The target was a winged helix-turn-helix domain-containing protein from Dysosmobacter, possibly just one domain of it, and the binder was a 117-residue nanobody. Every binding verdict here came from scoring predicted structures, so neither structures nor outcomes were measured.

Target sequence: GMTHEVSCNGRKVSLTRLEFDLLLMLASHEGQIFSKEELFRAVWGQNCDDTLKVVANTVSNLRKKLTDCGSFIRTTHGGYTFRGKKENDPE

Starting nanobody: QVQLVESGGGLVQAGGSLRLSCAASGITSGISVMAWYRQDPGKQRALVARIFSGGIIYYDDSVKGRFTISRDNAKNTVHLQMNSLKPEDTAVYYCNAKDGRTGADYWGQGTQVTVSS

Predicted complex (target, then binder):
Amino acid sequence: GMTHEVSCNGRKVSLTRLEFDLLLMLASHEGQIFSKEELFRAVWGQNCDDTLKVVANTVSNLRKKLTDCGSFIRTTHGGYTFRGKKENDPE
Amino acid sequence: QVQLVESGGGLVQAGGSLRLSCAASGITSGISVMAWYRQDPGKQRALVARIFSGGIIYYDDSVKGRFTISRDNAKNTVHLQMNSLKPEDTAVYYCNAKDGRTGADYWGQGTQVTVSS
Repeated sequence: GMTHEVSCNGRKVSLTRLEFDLLLMLASHEGQIFSKEELFRAVWGQNCDDTLKVVANTVSNLRKKLTDCGSFIRTTHGGYTFRGKKENDPE
Repeated sequence: QVQLVESGGGLVQAGGSLRLSCAASGITSGISVMAWYRQDPGKQRALVARIFSGGIIYYDDSVKGRFTISRDNAKNTVHLQMNSLKPEDTAVYYCNAKDGRTGADYWGQGTQVTVSS
């Protein structure tokens, strides 16, 4: 299938379409917490009632591929969220 | 009121360069994603390049190595440096920004880029 190349800090990373769509969904709503079910519906489609395990696996693969930028994808109590920078950047 | 204003388009010969700029105003909650799209006559808008607030960057294969996207978060401005331009890059280029809190899309009016042989 078609792949999407992104870069993080100059480092090129090839993502699958699902990984790219997941990244975009999370990053477009920075700070919003998405449950596995919400992400599954938004990225895999409303008519898919398959196991939610695929969401966690995709997040895991996406994090690994993004290397340094993988830390932008956060696991929280209610699901997953994206934060490209900390509110109080280290000084 | 949210407003995105593109500038920097024009007519250039093949092999030349242009730098597009887009300034966003009125977005108080910050901008999560900025992007450039282009539209050929009779076709749908196609993504050219995207930059996330964290600095992750995507380029369409057709422009990879020739175009560079960058953003100035302090000014809510995104730039597209277009080098080694080809006639097939001729299009109306649109700036896109996503509201960081709501995810709502905002679009500029478009700027024409024309690359002559």

Residues were numbered sequentially along each chain, without an antibody numbering scheme. The site on the target was a hydrophobic patch formed by helical F20, L23, L24, A27, L66, C69 and F72 and strand residues V6 and F82, bordered by polar E5, S7, S28 and E30. The nanobody covered the patch with CDR2, while CDR1 and CDR3 met the border around S28. Each mutant was built on and compared with the best design so far, called the template.

## Mutant 1: G100V

G100 in CDR3 made a backbone-to-backbone hydrogen bond with target E30. Replacing it with valine left predicted binding about the same, and the starting design remained the template. V100 lay against E30 but lacked the hydrogen bond, so the gain and loss may have cancelled.

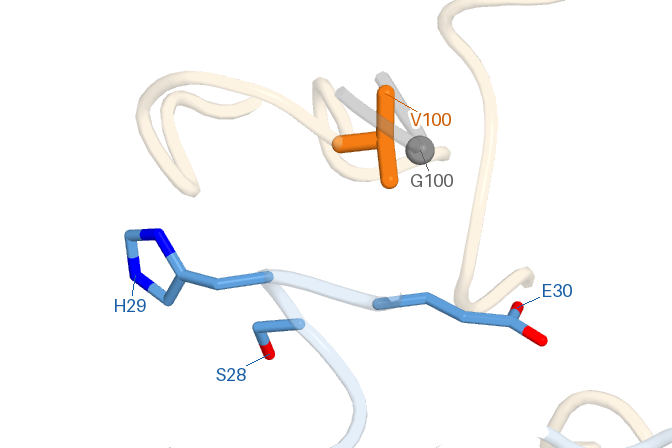
G100V beside target S28, H29 and E30, with the old side chain gray, the new one orange and target residues blue. Throughout, dashed lines are the polar contacts of just the one model drawn; the discussion ignores those that don't recur across predictions.

## Mutant 2: F52M

F52 in CDR2 rested on target L23, L24 and A27. With methionine there, the nanobody was a better predicted binder and became the template. M52 touched the same residues, so the contacts alone did not explain the gain. A flexible hydrophobic chain may have fitted the helix more comfortably than a rigid ring.

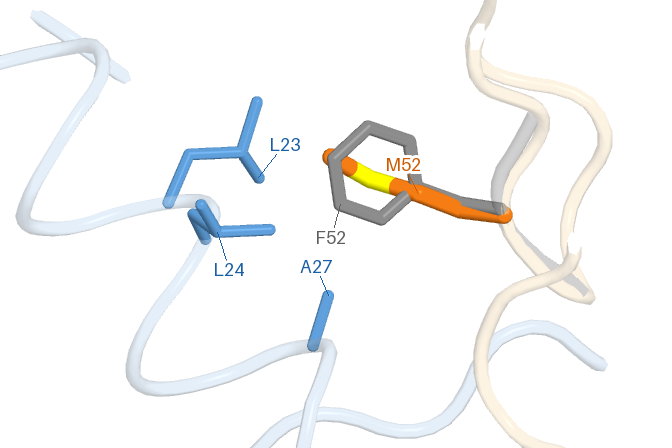
F52M with target L23, L24 and A27.

## Mutant 3: I31L/R50F/K98R

I31 in CDR1 had no consistent target contact, R50 in CDR2 leaned on target L24, and K98 in CDR3 met target S28. Together the mutations were predicted to improve binding, and all were kept.

F50 reached target F20 as well as L24, while L31 stayed off the interface and R98 remained on S28. Binder V33 gained target A27 and binder M52 gained target F82, although binder Y58 lost target H4. Exchanging a charge for an aromatic ring beside the hydrophobic patch was a plausible cause, but R50F was not tested alone.

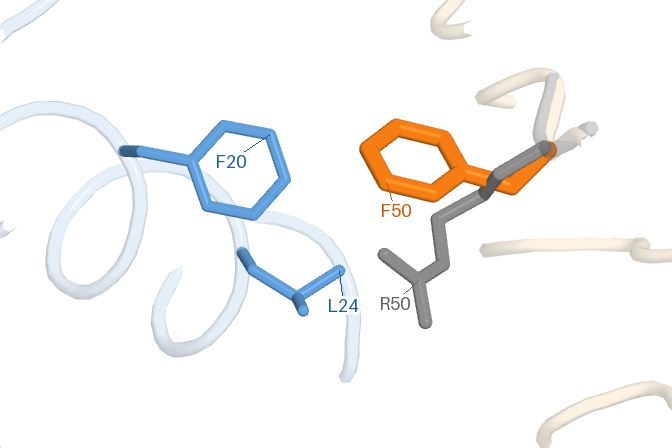
R50F with target F20 and L24.

## Mutant 4: G30R/S32G/V33I

In CDR1, G30 made no lasting contact, S32 hydrogen-bonded to the backbone of target A27 and S28, and V33 sat against A27. This mutant was more likely to bind, by the model, and replaced the template.

Binder R30 formed a salt bridge with target E30, though it also lay near the positive target R83. G32 gave up the serine's hydrogen bonds and only grazed E30, and I33 stayed on A27. The new charge pair may have outweighed those losses, or glycine may have let the loop settle more easily.

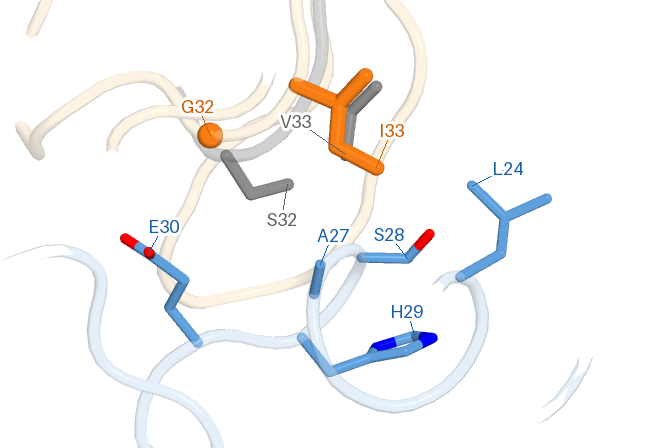
S32G/V33I with target L24, A27, S28, H29 and E30.

## Mutant 5: R98Y/G100V/R101P/G103L

In CDR3, R98 rested on target S28, and G100 shared a backbone hydrogen bond with target E30. R101 just brushed E30, as G103 did target S28 and H29. The result was a better predicted binder, carried forward as the template.

Y98 spread across target S28, H29 and E30 and hydrogen-bonded to the E30 backbone. V100 met E30, L103 reached target Q32, and P101 had no stable contact. Binder S53 gained a hydrogen bond to the backbone of target G84, while binder I33 loosened from target A27. Since G100V alone had been neutral earlier, the gain probably needed the other mutations, perhaps through wider coverage of this target loop.

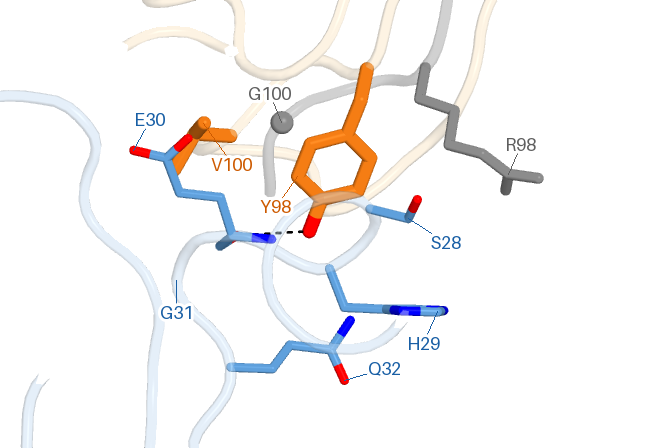
R98Y/G100V with target residues S28 through Q32.

## Mutant 6: S53E/G54Y/L103Q

In CDR2, S53 hydrogen-bonded to target E30, and both S53 and G54 bonded to the backbone of target G84. L103 lay against target Q32. These mutations were predicted to impair binding and were dropped.

E53 lost both hydrogen bonds and put a negative charge near E30. Y54 traded its backbone bond for contact with target K85 and K86, and Q103 stayed on Q32. Binder R30 and G55 gained contacts, but binder I56 lost target V6 and L23. Repulsion, missing hydrogen bonds and looser hydrophobic packing could all have contributed.

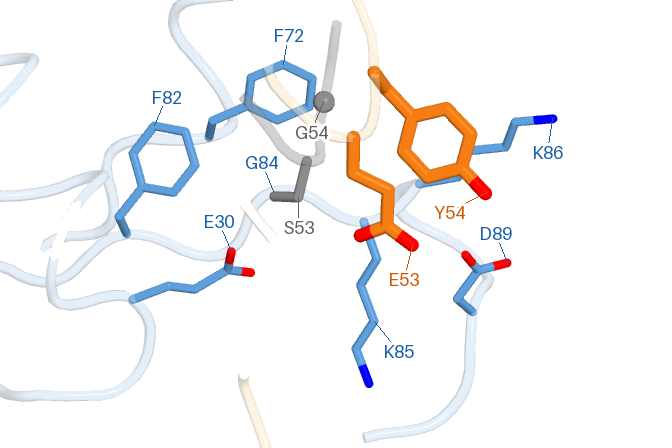
S53E/G54Y with nearby target residues, including E30, G84, K85 and K86.

## Mutant 7: G32H/F50Y/I57T

G32 lightly touched target E30, F50 covered target F20 and L24, and I57 in CDR2 paired its backbone with that of target S7. The mutant was a far poorer predicted binder, so the template stood. It could not be placed reliably on the target, leaving no contacts to interpret. Added bulk at binder position 32 and a hydroxyl beside the hydrophobic patch were both possible causes.

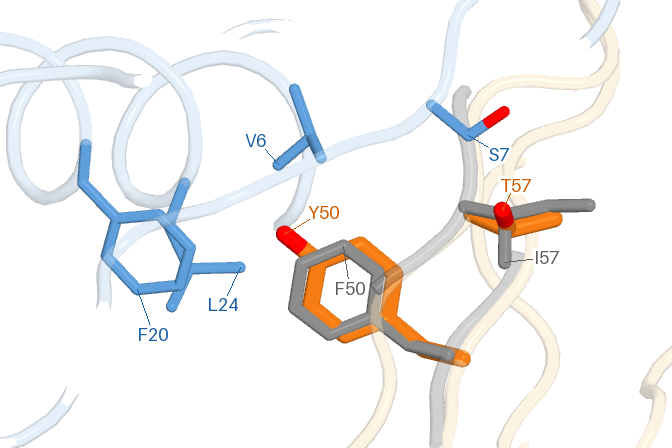
F50Y/I57T laid onto the template's pose, with target V6, S7, F20 and L24.

## Mutant 8: G32H

Here the only residue changed was G32, which skimmed target E30. By the model, histidine made the nanobody much less likely to bind, and it was not kept. Again no dependable pose emerged. G32H was thus enough to cause a loss like that of mutant 7, leaving the effects of F50Y and I57T unresolved. Serine had been accommodated earlier, so the position probably needed a small residue.

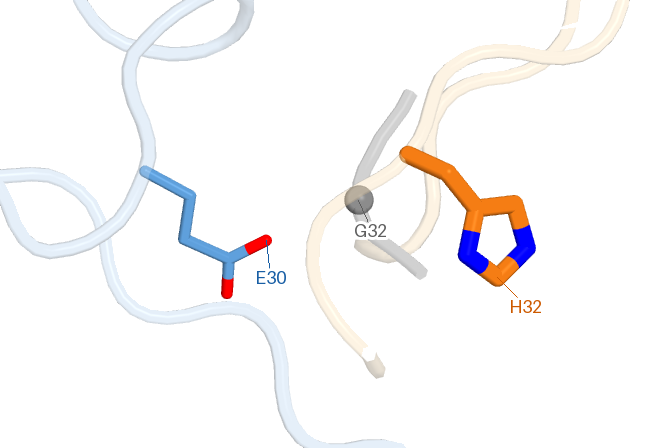
G32H with target E30.

## Mutant 9: S53E/I57K/Y98W/V100T

S53, Y98 and V100 all contacted target E30, with S53 also bonding to target G84 and Y98 covering target S28 and H29. I57 held the backbone of target S7. The combination was predicted to impair binding severely and was discarded. Its placement was too uncertain to assign contacts. As in mutant 6, E53 may have been repelled by E30, but the other mutations could have shared the blame.

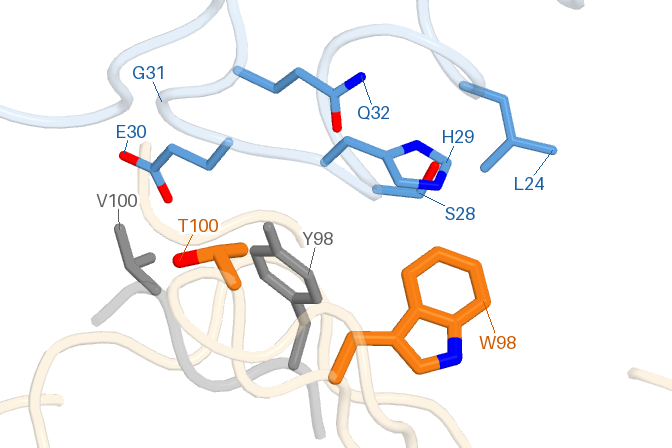
Y98W/V100T with target L24 and S28 through Q32.

## Mutant 10: G32S/I33V/I56T/V100I

G32 and I33 made only glancing contacts, and V100 rested on target E30. I56 in CDR2 sat among target V6, L23, L66, C69 and F72. A much poorer predicted binder resulted, and the template was unchanged. With no trustworthy pose, the cause stayed open. Positions 32 and 33 had merely returned to their starting residues, which made a smaller, polar threonine in the hydrophobic pocket the leading suspect.

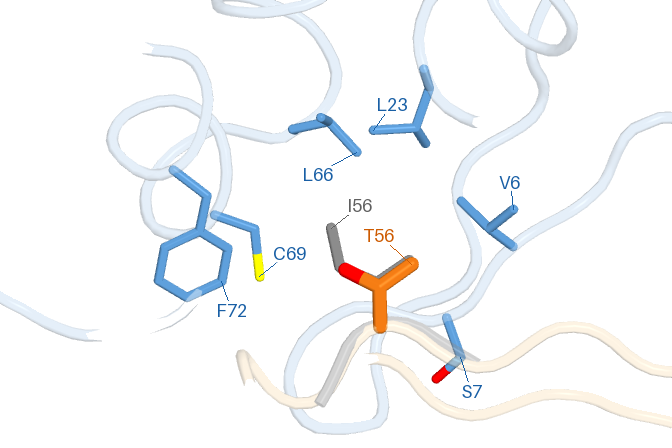
I56T laid onto the template's pose, with target V6, S7, L23, L66, C69 and F72.

## Mutant 11: M52F/S53N/L103M

M52 contacted target L23, L24, A27 and F82, S53 bonded to target E30 and G84, and L103 met target Q32. The model rated this mutant far less likely to bind, and it was set aside.

F52 lost L24, N53 made neither of the serine's hydrogen bonds, and M103 only brushed target G31 and Q32. Binder I56 also lost target L23. The loss probably reflected loosening at several points, and it agreed with the earlier preference for methionine at position 52.

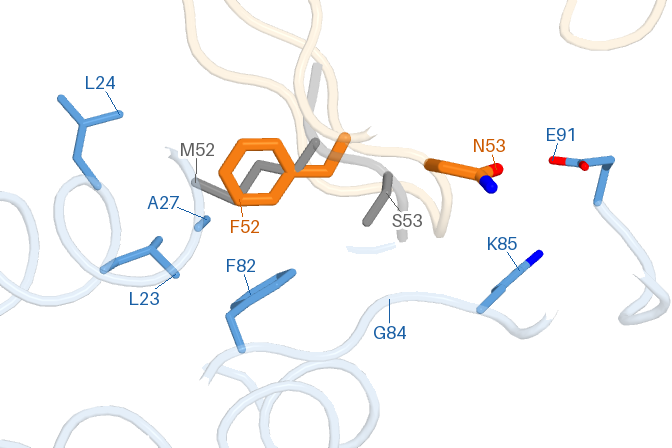
M52F/S53N with nearby target residues, including L23, L24, A27, F82 and G84.

## Mutant 12: S53T/G54R/G55N/Y98K

In CDR2, S53 and G54 bonded to target G84, and G55 grazed target S7. S53 and Y98 both bonded to target E30, with Y98 also covering target S28 and H29. The mutations were predicted to impair binding greatly, and none was retained.

The nanobody shifted on the target. T53 met target F82, R54 engaged target K85 and K86, and N55 hydrogen-bonded to target N9 and touched target F72. However, K98 left the E30 loop, the G84 bonds disappeared, and binder R30 lost its salt bridge. The new contacts apparently could not replace those anchors.

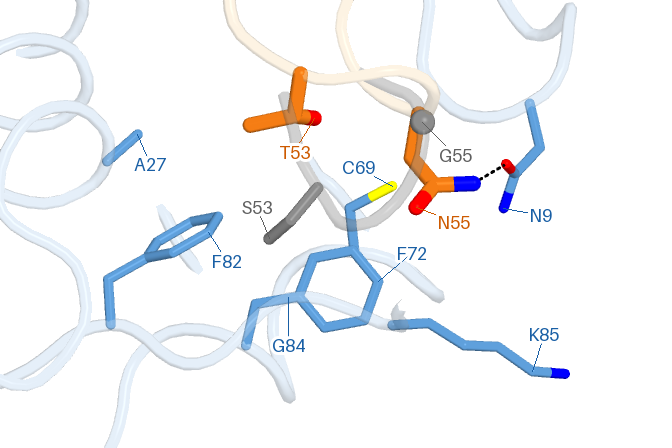
S53T/G55N with nearby target residues, including N9, F72, F82 and G84.

## Mutant 13: G54L/I56T/I57L/L103F

G54 and I57 made backbone hydrogen bonds to target G84 and S7, respectively. I56 filled the hydrophobic pocket, and L103 touched target Q32. This was a far poorer predicted binder and did not replace the template. The model found no convincing arrangement for the complex. I56T had now appeared in two large losses, though never alone, and removing glycine at 54 might also have strained CDR2.

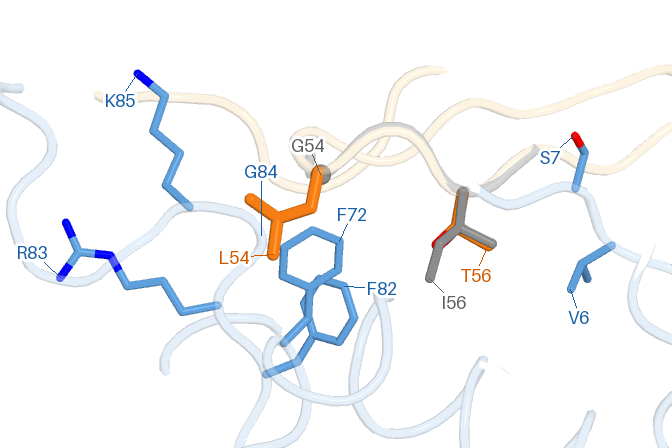
G54L/I56T laid onto the template's pose, with target residues including V6, F72, F82 and G84.

## Mutant 14: F50N/G54H/Y58W/V100N

F50 and Y58 of CDR2 both lay against target F20, with F50 also on target L24. G54 bonded to target G84, and V100 met target E30. Binding became much less likely, by the model, and the template was retained. No reliable pose was available to explain why. Asparagine at 50 plausibly removed hydrophobic cover, while the larger residues at 54 and 58 may have crowded the interface.

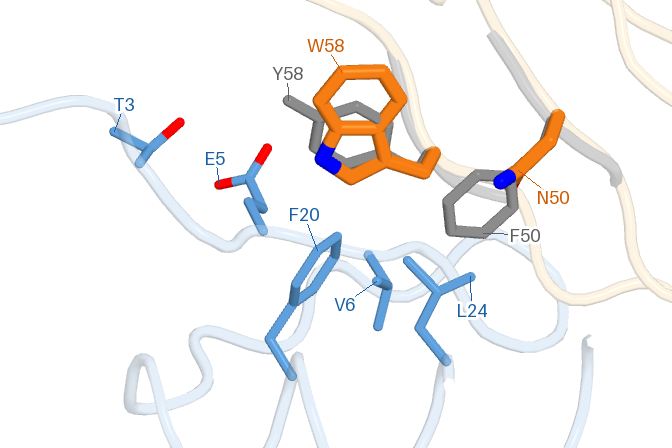
F50N/Y58W laid onto the template's pose, with target T3, E5, V6, F20 and L24.

## Mutant 15: I33V/M52F/Y98L

I33 skimmed the target helix at L24, A27 and S28, M52 spanned that helix and target F82, and Y98 covered the target's E30 loop. Although all the replacements were hydrophobic, they were predicted to impair binding sharply and were rejected. The pose was unresolved. M52F undid an earlier gain, and leucine at 98 lacked tyrosine's ring and hydroxyl, so both may have mattered.

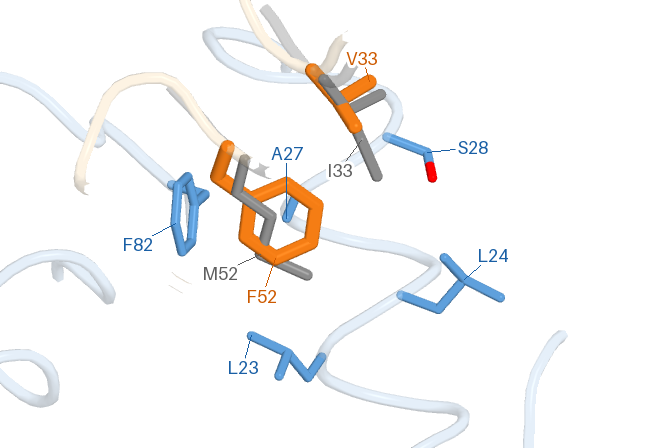
I33V/M52F with target L23, L24, A27, S28 and F82.

## Mutant 16: R30Y/M52L/S53L/Y58V

R30 and S53 held target E30 through a salt bridge and a hydrogen bond, M52 lay on the hydrophobic patch, and Y58 touched target F20. The mutant was a much poorer predicted binder and was not adopted. Its position on the target remained uncertain. Tyrosine could not supply the charge, nor leucine the side-chain hydrogen bonds, so a weaker hold on E30 was one possible reason.

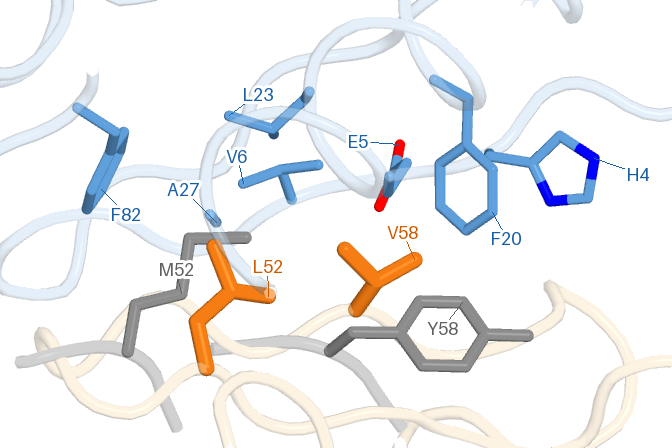
M52L/Y58V with nearby target residues, including V6, F20, L23, A27 and F82.

## The final design

Mutant 5 was the best design overall. It carried G30R/I31L/S32G/V33I/R50F/F52M/K98Y/G100V/R101P/G103L and was a far better predicted binder than the starting nanobody, with a confidently modelled interface.

Final nanobody: QVQLVESGGGLVQAGGSLRLSCAASGITSRLGIMAWYRQDPGKQRALVAFIMSGGIIYYDDSVKGRFTISRDNAKNTVHLQMNSLKPEDTAVYYCNAYDVPTLADYWGQGTQVTVSS

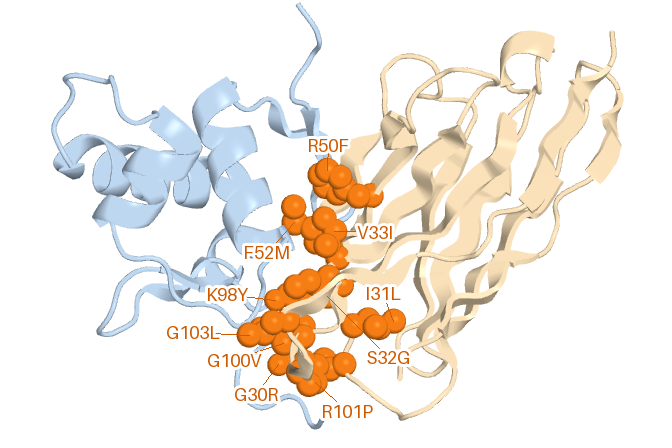
The whole final complex, with the target pale blue, the binder pale orange and side chains that differ from the start as orange spheres.

## What this target wanted from a binder

The predictions favored a hydrophobic CDR2 at the centre of the interface. Binder I56 occupied the pocket of target V6, L23, L66, C69 and F72, and aromatic F50 and Y58 covered target F20. Flexible M52 spanned target L23, L24, A27 and F82, and its advantage over phenylalanine was the only gain traced to a single mutation.

Around that centre, they favored complementary polar contacts. Target E30 was met by a positive residue at binder position 30, a small hydrogen-bonding serine at 53 and tyrosine at 98, with nonpolar V100 and L103 along the same target loop. The backbones of binder G54 and I57 bonded to target G84 and S7. In the framework, D61 and K64 bonded to target T3, and K64 paired with the charge of target E5.

The clearest thing to avoid was histidine, and probably other bulky residues, at binder position 32. The predictions also disfavored mutants that put a polar residue at 56, or replaced S53, G54 or Y98, although that evidence came only from combined mutations.